Interviewer: What surface of the target does this nanobody cover?

Designer: The target is a bacterial Gcn5-related N-acetyltransferase (GNAT) domain. The nanobody lies across a patch of loops, with neighbouring strands on one side and a helix on the other. The structures here are computed models, so every effect on binding is a prediction, not a measurement.

Interviewer: The target sequence is: MRLETERLLLRCWTENDAEDLFKYASDPAVGPIAGWAVHTSVENSRQIIRGVLSAPETYAVVLKRTRRPVGSIGLMIGAASNIGIPDTEGEIGFWIGVPYWGQGLIPEAVREVIRHGFEDLGLDRIWCGYFDGNTQSRRVQEKCGFTYQRTVEDVPCAIPGLLRTEHITCMSKQEWSSGR

The starting nanobody is: QVQLVESGGGLVQAGGSLRLSCAASGFTLTLLVMAWFRRAPGKEREFVAAIKERYGRTYYADSVKGRFTISRDHAKNTVSLQMNSLRPEDTAVYYCAANPYGSILVDNENLYLYWGQGTRVTVSA

Here is the predicted structure of the unmutated complex.
Amino acid sequence: MRLETERLLLRCWTENDAEDLFKYASDPAVGPIAGWAVHTSVENSRQIIRGVLSAPETYAVVLKRTRRPVGSIGLMIGAASNIGIPDTEGEIGFWIGVPYWGQGLIPEAVREVIRHGFEDLGLDRIWCGYFDGNTQSRRVQEKCGFTYQRTVEDVPCAIPGLLRTEHITCMSKQEWSSGR
Amino acid sequence: QVQLVESGGGLVQAGGSLRLSCAASGFTLTLLVMAWFRRAPGKEREFVAAIKERYGRTYYADSVKGRFTISRDHAKNTVSLQMNSLRPEDTAVYYCAANPYGSILVDNENLYLYWGQGTRVTVSA
Repeated sequence: MRLETERLLLRCWTENDAEDLFKYASDPAVGPIAGWAVHTSVENSRQIIRGVLSAPETYAVVLKRTRRPVGSIGLMIGAASNIGIPDTEGEIGFWIGVPYWGQGLIPEAVREVIRHGFEDLGLDRIWCGYFDGNTQSRRVQEKCGFTYQRTVEDVPCAIPGLLRTEHITCMSKQEWSSGR
Repeated sequence: QVQLVESGGGLVQAGGSLRLSCAASGFTLTLLVMAWFRRAPGKEREFVAAIKERYGRTYYADSVKGRFTISRDHAKNTVSLQMNSLRPEDTAVYYCAANPYGSILVDNENLYLYWGQGTRVTVSA
């Protein structure tokens, strides 16, 4: 239902979050490097909350200090993932608004979602990926203990006609438990 | 404005085959998931099949596995559903659905942003 860290509350998105979502997701520095297009209006953001961000295990990253969402983090289990994983595994994805980069907030959120996935949901393995050139996401994944598995070329993204190279990483439950 | 237009429905005898098509237009984003749902008379709409653009993975409801095949023609921006070995219980209105985001649970109709008007399939005994 809700997850909590030192500085963050991870809760379900609501349509009332649409203005805050648009504020950050309309910045071209945020979505395109991760393969999704900028949001074009508050109503576009509201529609995305209804149709995409309402998925199970998808959280608004809320700062406790301001009580406002500043990013998103989600765990796509089994068939919700793009990379063809069994129902005992998940794929994690995340982003945060530009003003909040470099403050360790995303690694903090990722560590809690990893804990939740292994401990509360009983997953065996958590996957992640980053498009080639997304060094910020790569660094987050490395800091959180993900290890490189493979590279896939010619991956479509939300921008029509654009094909990307994706690097896929993962972490097993055993690896996570041993590194604690 | 995104439009999805289904075609290819009709009347067919049990054991027969039918091919549905869904033409997509008006999109400014890649439709990374496209799916078919169906609604039989007096029943709730149910998942039939989906295809994800990333990695080309396909998904099927248990009731249609081995009989139905979903495919996508990138050049024509269409998705198709080949339906073989049709049964009377396949009688339904078939709807095309799409979402530009790829990481969704494909069988949850609430996660699809765009819908077609539907095409009717009747399978006679």

We begin with Gly102→Glu and Leu111→Lys, both in the binder's CDR3 loop. What happens?

Designer: Gly102 grazes the target's Ala80 and Asn82, and Leu111 rests on its Ala55. Predicted affinity is about the same, so the start remains the running best. Glu102 hydrogen-bonds to target Asn82 and Lys111 to target Ser54, while binder Tyr101 loses contact with target Trp36. The new bonds may only repay the cost of taking polar groups out of water.

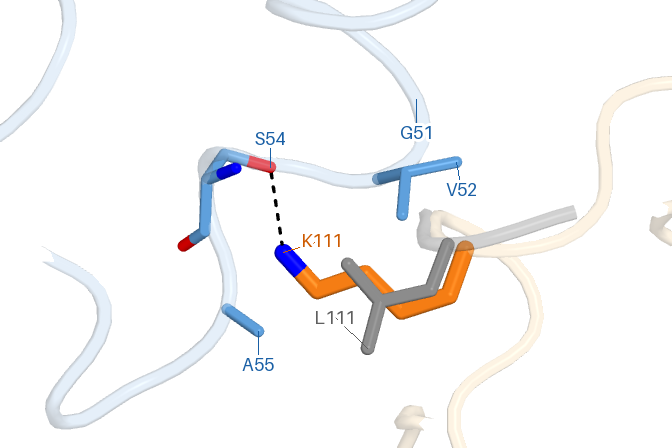
Leu111→Lys near target Ser54 and Ala55, with the old side chain gray, the new one orange and target residues blue. Only one of the repeated predictions is pictured each time, with dashes for its possible hydrogen bonds; the description keeps to bonds found in a majority of the models.

Interviewer: What about Arg54→Leu in CDR2 with Asn99→Ile in CDR3?

Designer: Arg54 lies against the target's Asn82 and Val155 and forms a salt bridge with its Glu166. Asn99 hydrogen-bonds to the backbone of target Gly51. The pair has lower predicted affinity. The model gives no reliable placement for this variant, so losing the salt bridge is only a possible cause.

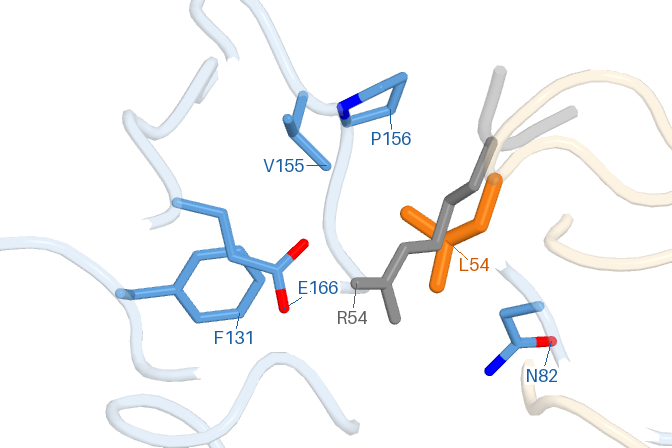
Arg54→Leu with target Asn82, Val155 and Glu166.

Interviewer: And Tyr101→Lys with Leu105→Met, in CDR3?

Designer: Tyr101 contacts the target's Trp36, Ile48 and Val52, and Leu105 its Ala79 and Ala80. Predicted affinity is lower. The new contacts are too uncertain to describe. A charge may sit poorly in that hydrophobic patch, but the two mutations cannot be separated.

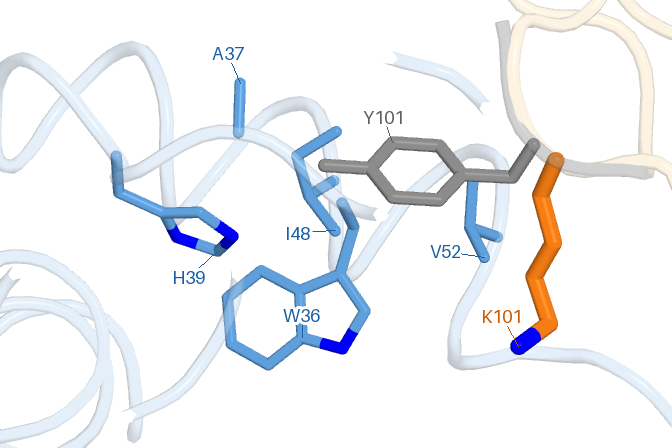
Tyr101→Lys with target Trp36, Ile48 and Val52.

Interviewer: How does Leu105→Arg fare alone?

Designer: Replacing the leucine that covers target Ala79 and Ala80 leaves predicted affinity essentially unchanged, and the mutation is not kept. Arginine still meets Ala80, perhaps because its long hydrocarbon stem can stand in for leucine.

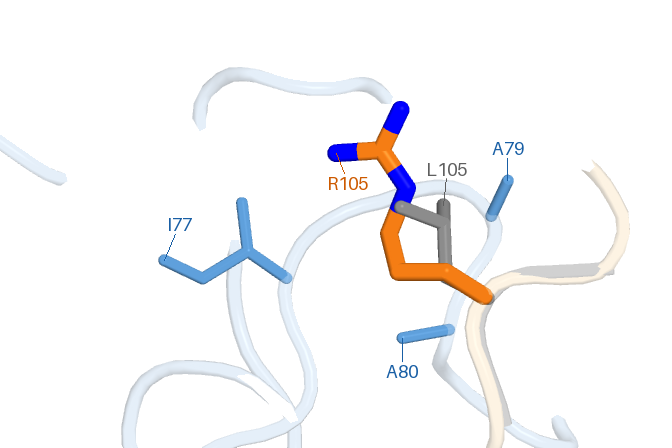
Leu105→Arg beside target Ile77, Ala79 and Ala80.

Interviewer: What does Ser103→Phe do in the same loop?

Designer: Ser103 touches target Met76 and hydrogen-bonds to target Asn82. Predicted affinity holds level, so serine stays. The ring contacts the target's Met76, Asn82 and Glu91, and binder Leu111 reaches target Gly51. Added packing may roughly offset the lost hydrogen bond.

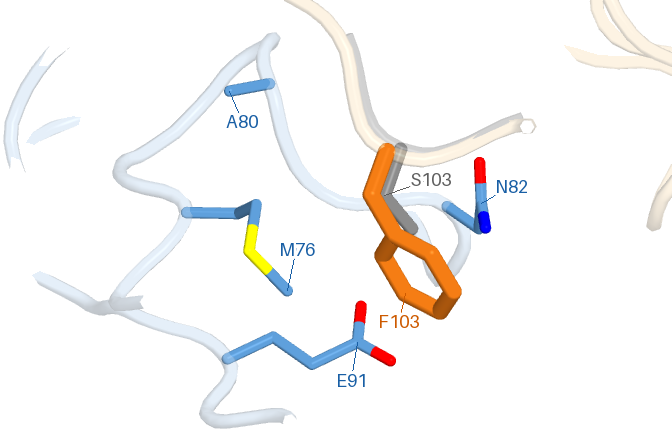
Ser103→Phe among target Met76, Asn82 and Glu91.

Interviewer: And Arg57→Asn, in CDR2?

Designer: Arg57 leans on Gly84 in a target loop. This step gives higher predicted affinity and becomes the running best. Asn57 only skims target residues Asn82 to Gly84, while binder Leu32 loses contact with target Ala158, and binder Tyr101 with target Trp36. These contacts do not explain the gain.

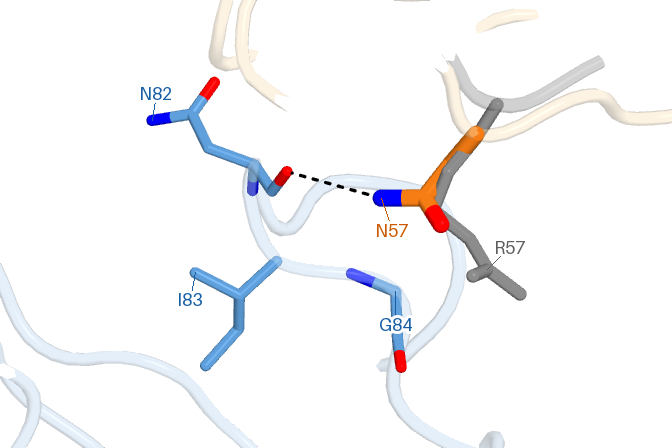
Arg57→Asn beside target Asn82, Ile83 and Gly84.

Interviewer: From there, what about Leu32→Tyr in CDR1 with Gly102→Asn?

Designer: Leu32 sits against target Cys157, and Gly102 is at the fringe of target Ala80 and Asn82. Predicted affinity comes out lower, with no dependable model of the new contacts. Both replacements are larger, so crowding at either site is plausible.

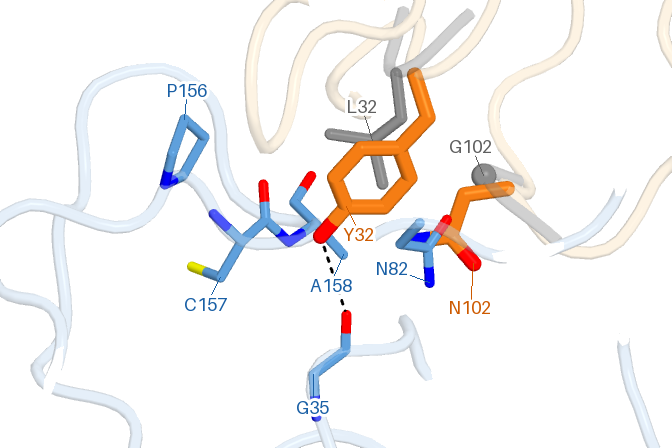
Leu32→Tyr and Gly102→Asn with target Asn82, Pro156, Cys157 and Ala158.

Interviewer: What follows from Tyr101→Ala with Val106→Pro, both in CDR3?

Designer: Tyr101 now lies on the target's Ile48 and Val52, and Val106 hardly reaches its Ala79. Predicted affinity is much higher, and both mutations join Asn57 in the running best. Ala101 keeps the Val52 contact, and the binder's Pro106 and Leu105 settle against Ala79, although its Ser103 loses a hydrogen bond to target Asn82. Proline restricts the backbone and may hold the loop in a suitable shape, while alanine may relieve crowding. Neither can be credited alone.

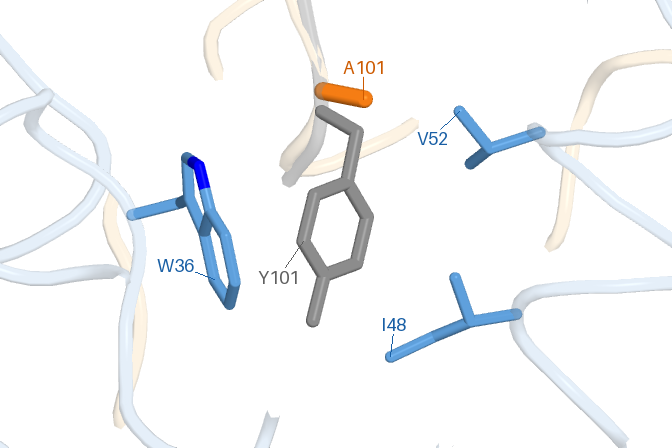
Tyr101→Ala with target Trp36, Ile48 and Val52.

Interviewer: What does Arg54→Leu do by itself?

Designer: Here Arg54 contacts the target's Asn82, Phe131 and Val155 and pairs with its Glu166. With leucine, predicted affinity is lower. The Asn82 and Val155 contacts survive, but the salt bridge and Phe131 contact go. Binder Tyr55 gains target Ile168, and hydrogen bonds around Asn82 rearrange, apparently without making up for arginine's charge and reach.

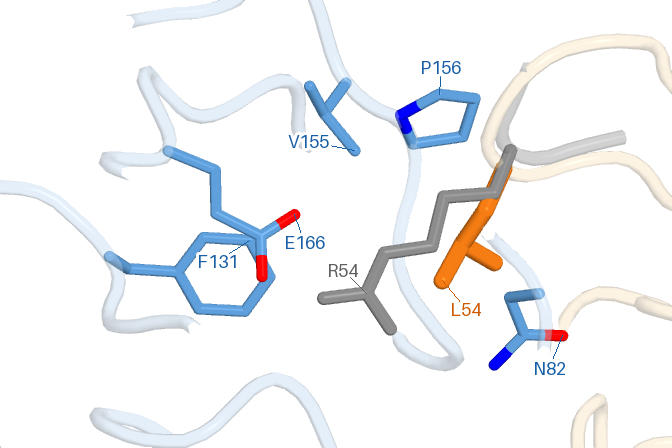
Arg54→Leu among target Asn82, Phe131, Val155 and Glu166.

Interviewer: And Leu29→Gly, in CDR1?

Designer: Leu29 makes only glancing contact with the target's Ala37, Ala158 and Pro160. Predicted affinity is much lower. Gly29 stays marginally near Ala158 and Pro160. Binder Asn99 gains a hydrogen bond to target Gly51, and binder Ser103 loses its backbone bond to target Asn82. That hardly explains so large an effect. Leucine may support the shape of CDR1, which flexible glycine would loosen.

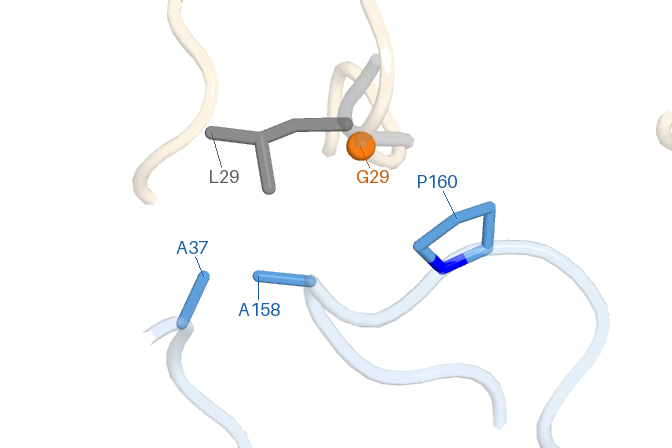
Leu29→Gly near target Ala37, Ala158 and Pro160.

Interviewer: How about Ile104→Leu with Pro106→Met, in CDR3?

Designer: Ile104 shares a backbone-to-backbone hydrogen bond with target Ala80, and Pro106 rests on target Ala79. The result is far lower predicted affinity. Leu104 loses the bond and only brushes Ala80. Met106 still meets Ala79, but binder Leu105 no longer does. Isoleucine, branched close to the backbone, and proline both limit motion, so replacing either could unsettle the loop.

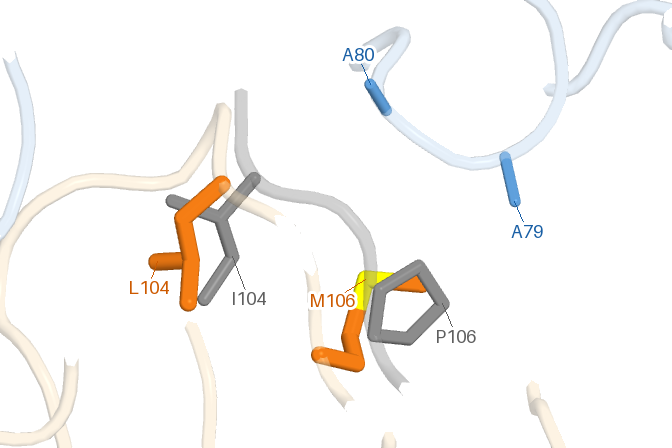
Ile104→Leu and Pro106→Met beside target Ala79 and Ala80.

Interviewer: What comes of Gly102→Ser?

Designer: The glycine lightly touches the target loop from Ala80 to Asn82. There is no appreciable change in predicted affinity, and the running best stands. Ser102 hydrogen-bonds to Asn82, while binder Thr30 loses a bond to the backbone of target Ala158, which may be an even trade.

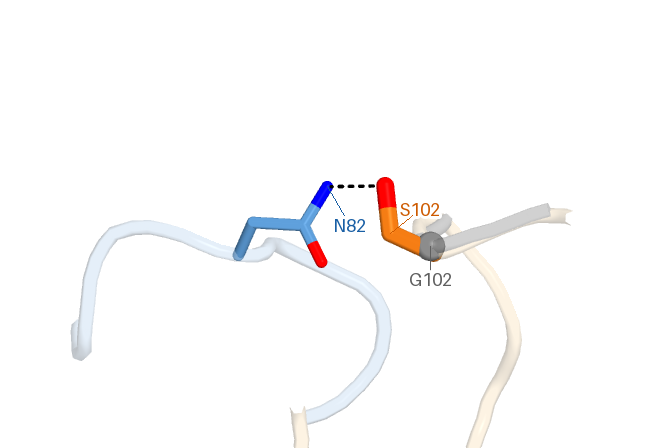
Gly102→Ser beside target Asn82.

Interviewer: And Asn99→Ile on its own?

Designer: In the running best, Asn99 scarcely contacts Gly51 and Val52 on the target helix. Predicted affinity is higher, so Ile99 is carried forward. It only grazes Val52, but other contacts shift. Binder Ser103 regains a hydrogen bond to target Asn82, binder Leu111 replaces Leu113 against Gly51, and binder Ala101 leaves Val52. The benefit may therefore come from how CDR3 sits. It also suggests that Arg54→Leu was the liability when the two were paired, though the background differed.

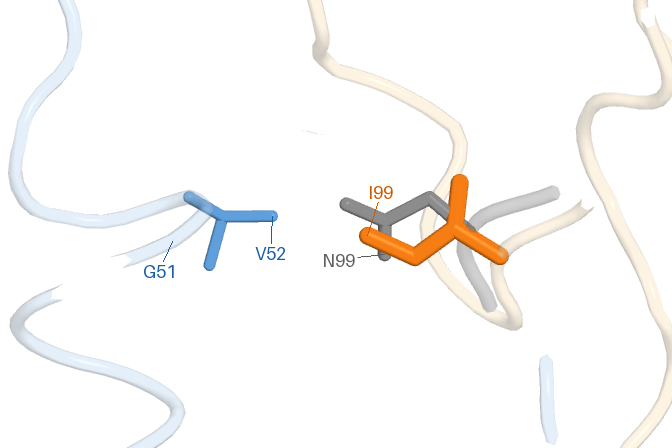
Asn99→Ile near target Gly51 and Val52.

Interviewer: What about Leu29→Tyr with Leu105→Asn?

Designer: Leu29 now rests on the target's Ala37, and Leu105 on its Ala79 and Ala80. Together the mutations give lower predicted affinity. Tyr29 keeps the Ala37 contact, whereas Asn105 nearly loses both alanines. A short polar side chain probably covers their methyl groups poorly, though the tyrosine could also contribute.

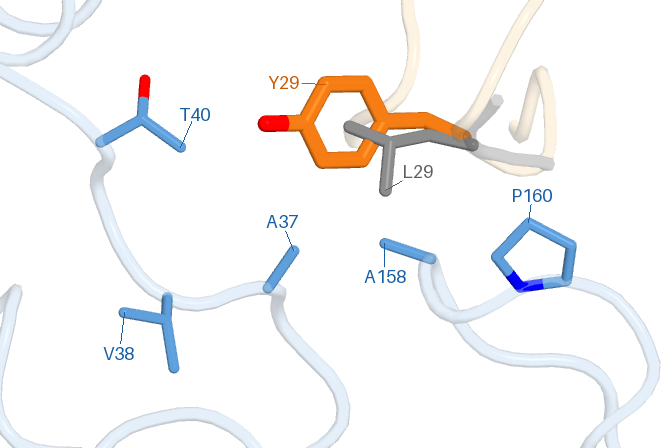
Leu29→Tyr near target Ala37, Ala158 and Pro160.

Interviewer: And Thr28→His in CDR1 with Leu105→Trp?

Designer: Thr28 is just within reach of target Pro160, and Leu105 covers the same alanines. Predicted affinity is lower here too. His28 remains peripheral, while Trp105 keeps both alanines and adds target Ile77. The contacts offer no clear cause, and neither mutation is isolated.

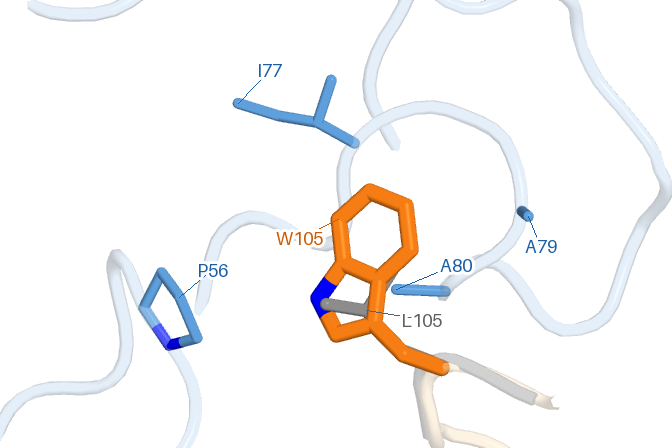
Leu105→Trp beside target Ile77, Ala79 and Ala80.

Interviewer: How does Arg54→Asn compare?

Designer: Arg54 still lies along the target's Asn82, Phe131 and Val155, bridging to its Glu166. Asparagine leaves predicted affinity lower. It keeps Asn82 and hydrogen-bonds to the backbone of target Pro156, but gives up the rest. Since both a polar and a hydrophobic replacement fall short, length and positive charge are probably what count.

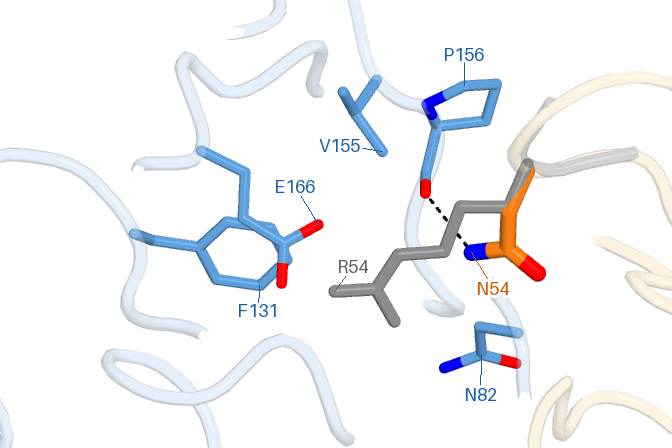
Arg54→Asn among target Asn82, Phe131, Pro156 and Glu166.

Interviewer: What happens with Ile104→Tyr?

Designer: Ile104 now sits against target Val52. Predicted affinity is far lower. Tyr104 contacts the target's Val52 and Ala55, hydrogen-bonds to the Val52 backbone and makes a backbone bond with target Ala80. Binder Asn57 gains a bond to target Asn82, while binder Leu111 leaves target Gly51. The contacts do not account for the drop, though accommodating the ring may strain the loop.

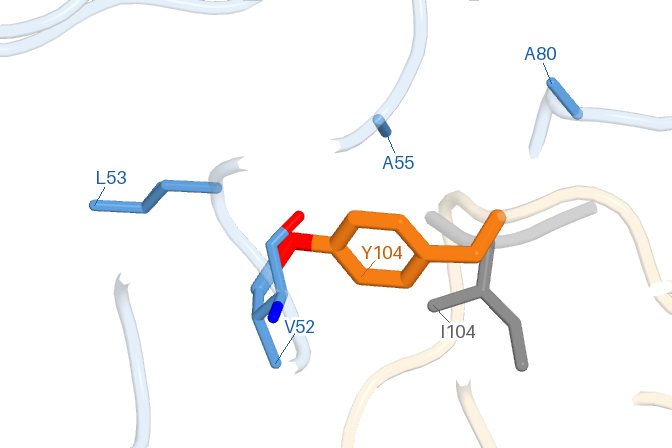
Ile104→Tyr among target Val52, Ala55 and Ala80.

Interviewer: Which design is best overall?

Designer: The one carrying Arg57→Asn, Asn99→Ile, Tyr101→Ala and Val106→Pro. Its predicted affinity is much higher than the start's, and its interface is modelled with confidence.

Its sequence is: QVQLVESGGGLVQAGGSLRLSCAASGFTLTLLVMAWFRRAPGKEREFVAAIKERYGNTYYADSVKGRFTISRDHAKNTVSLQMNSLRPEDTAVYYCAAIPAGSILPDNENLYLYWGQGTRVTVSA

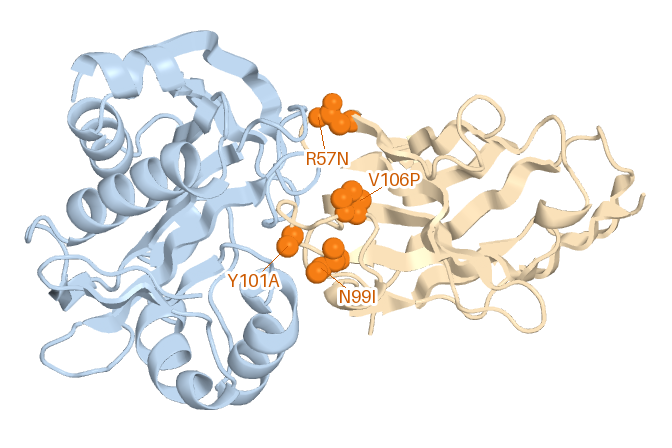
The whole final complex, with the target pale blue, the binder pale orange and side chains that differ from the start as orange spheres.

Interviewer: So what does this target want from a binder?

Designer: The predictions favor a hold on its loop backbones, supported by close packing. In CDR1, Thr30 hydrogen-bonds to the backbone of target Cys157 and Ala158, with Leu32 alongside. In CDR2, Lys52 bonds to the target backbone from Ala79 to Ser81, while Arg54 and Tyr55 engage target Glu166 and the hydrophobic residues nearby. Of these binder positions, only 54 is varied alone, and it favors long, positively charged arginine. At binder position 57, by contrast, asparagine is preferred to arginine.

In CDR3, the predictions favor mostly compact, nonpolar side chains facing the target's Val52, Ala79 and Ala80: isoleucine at 99 and 104, and Ala101 together with Pro106. Binder positions 102, 103 and 105 each tolerate some change without gain.

They disfavor shortening the binder's Arg54, putting glycine at its position 29 or placing tyrosine at 104. Extra contacts alone are a poor guide to predicted affinity, and a side chain that hardly meets the target may still be worth keeping.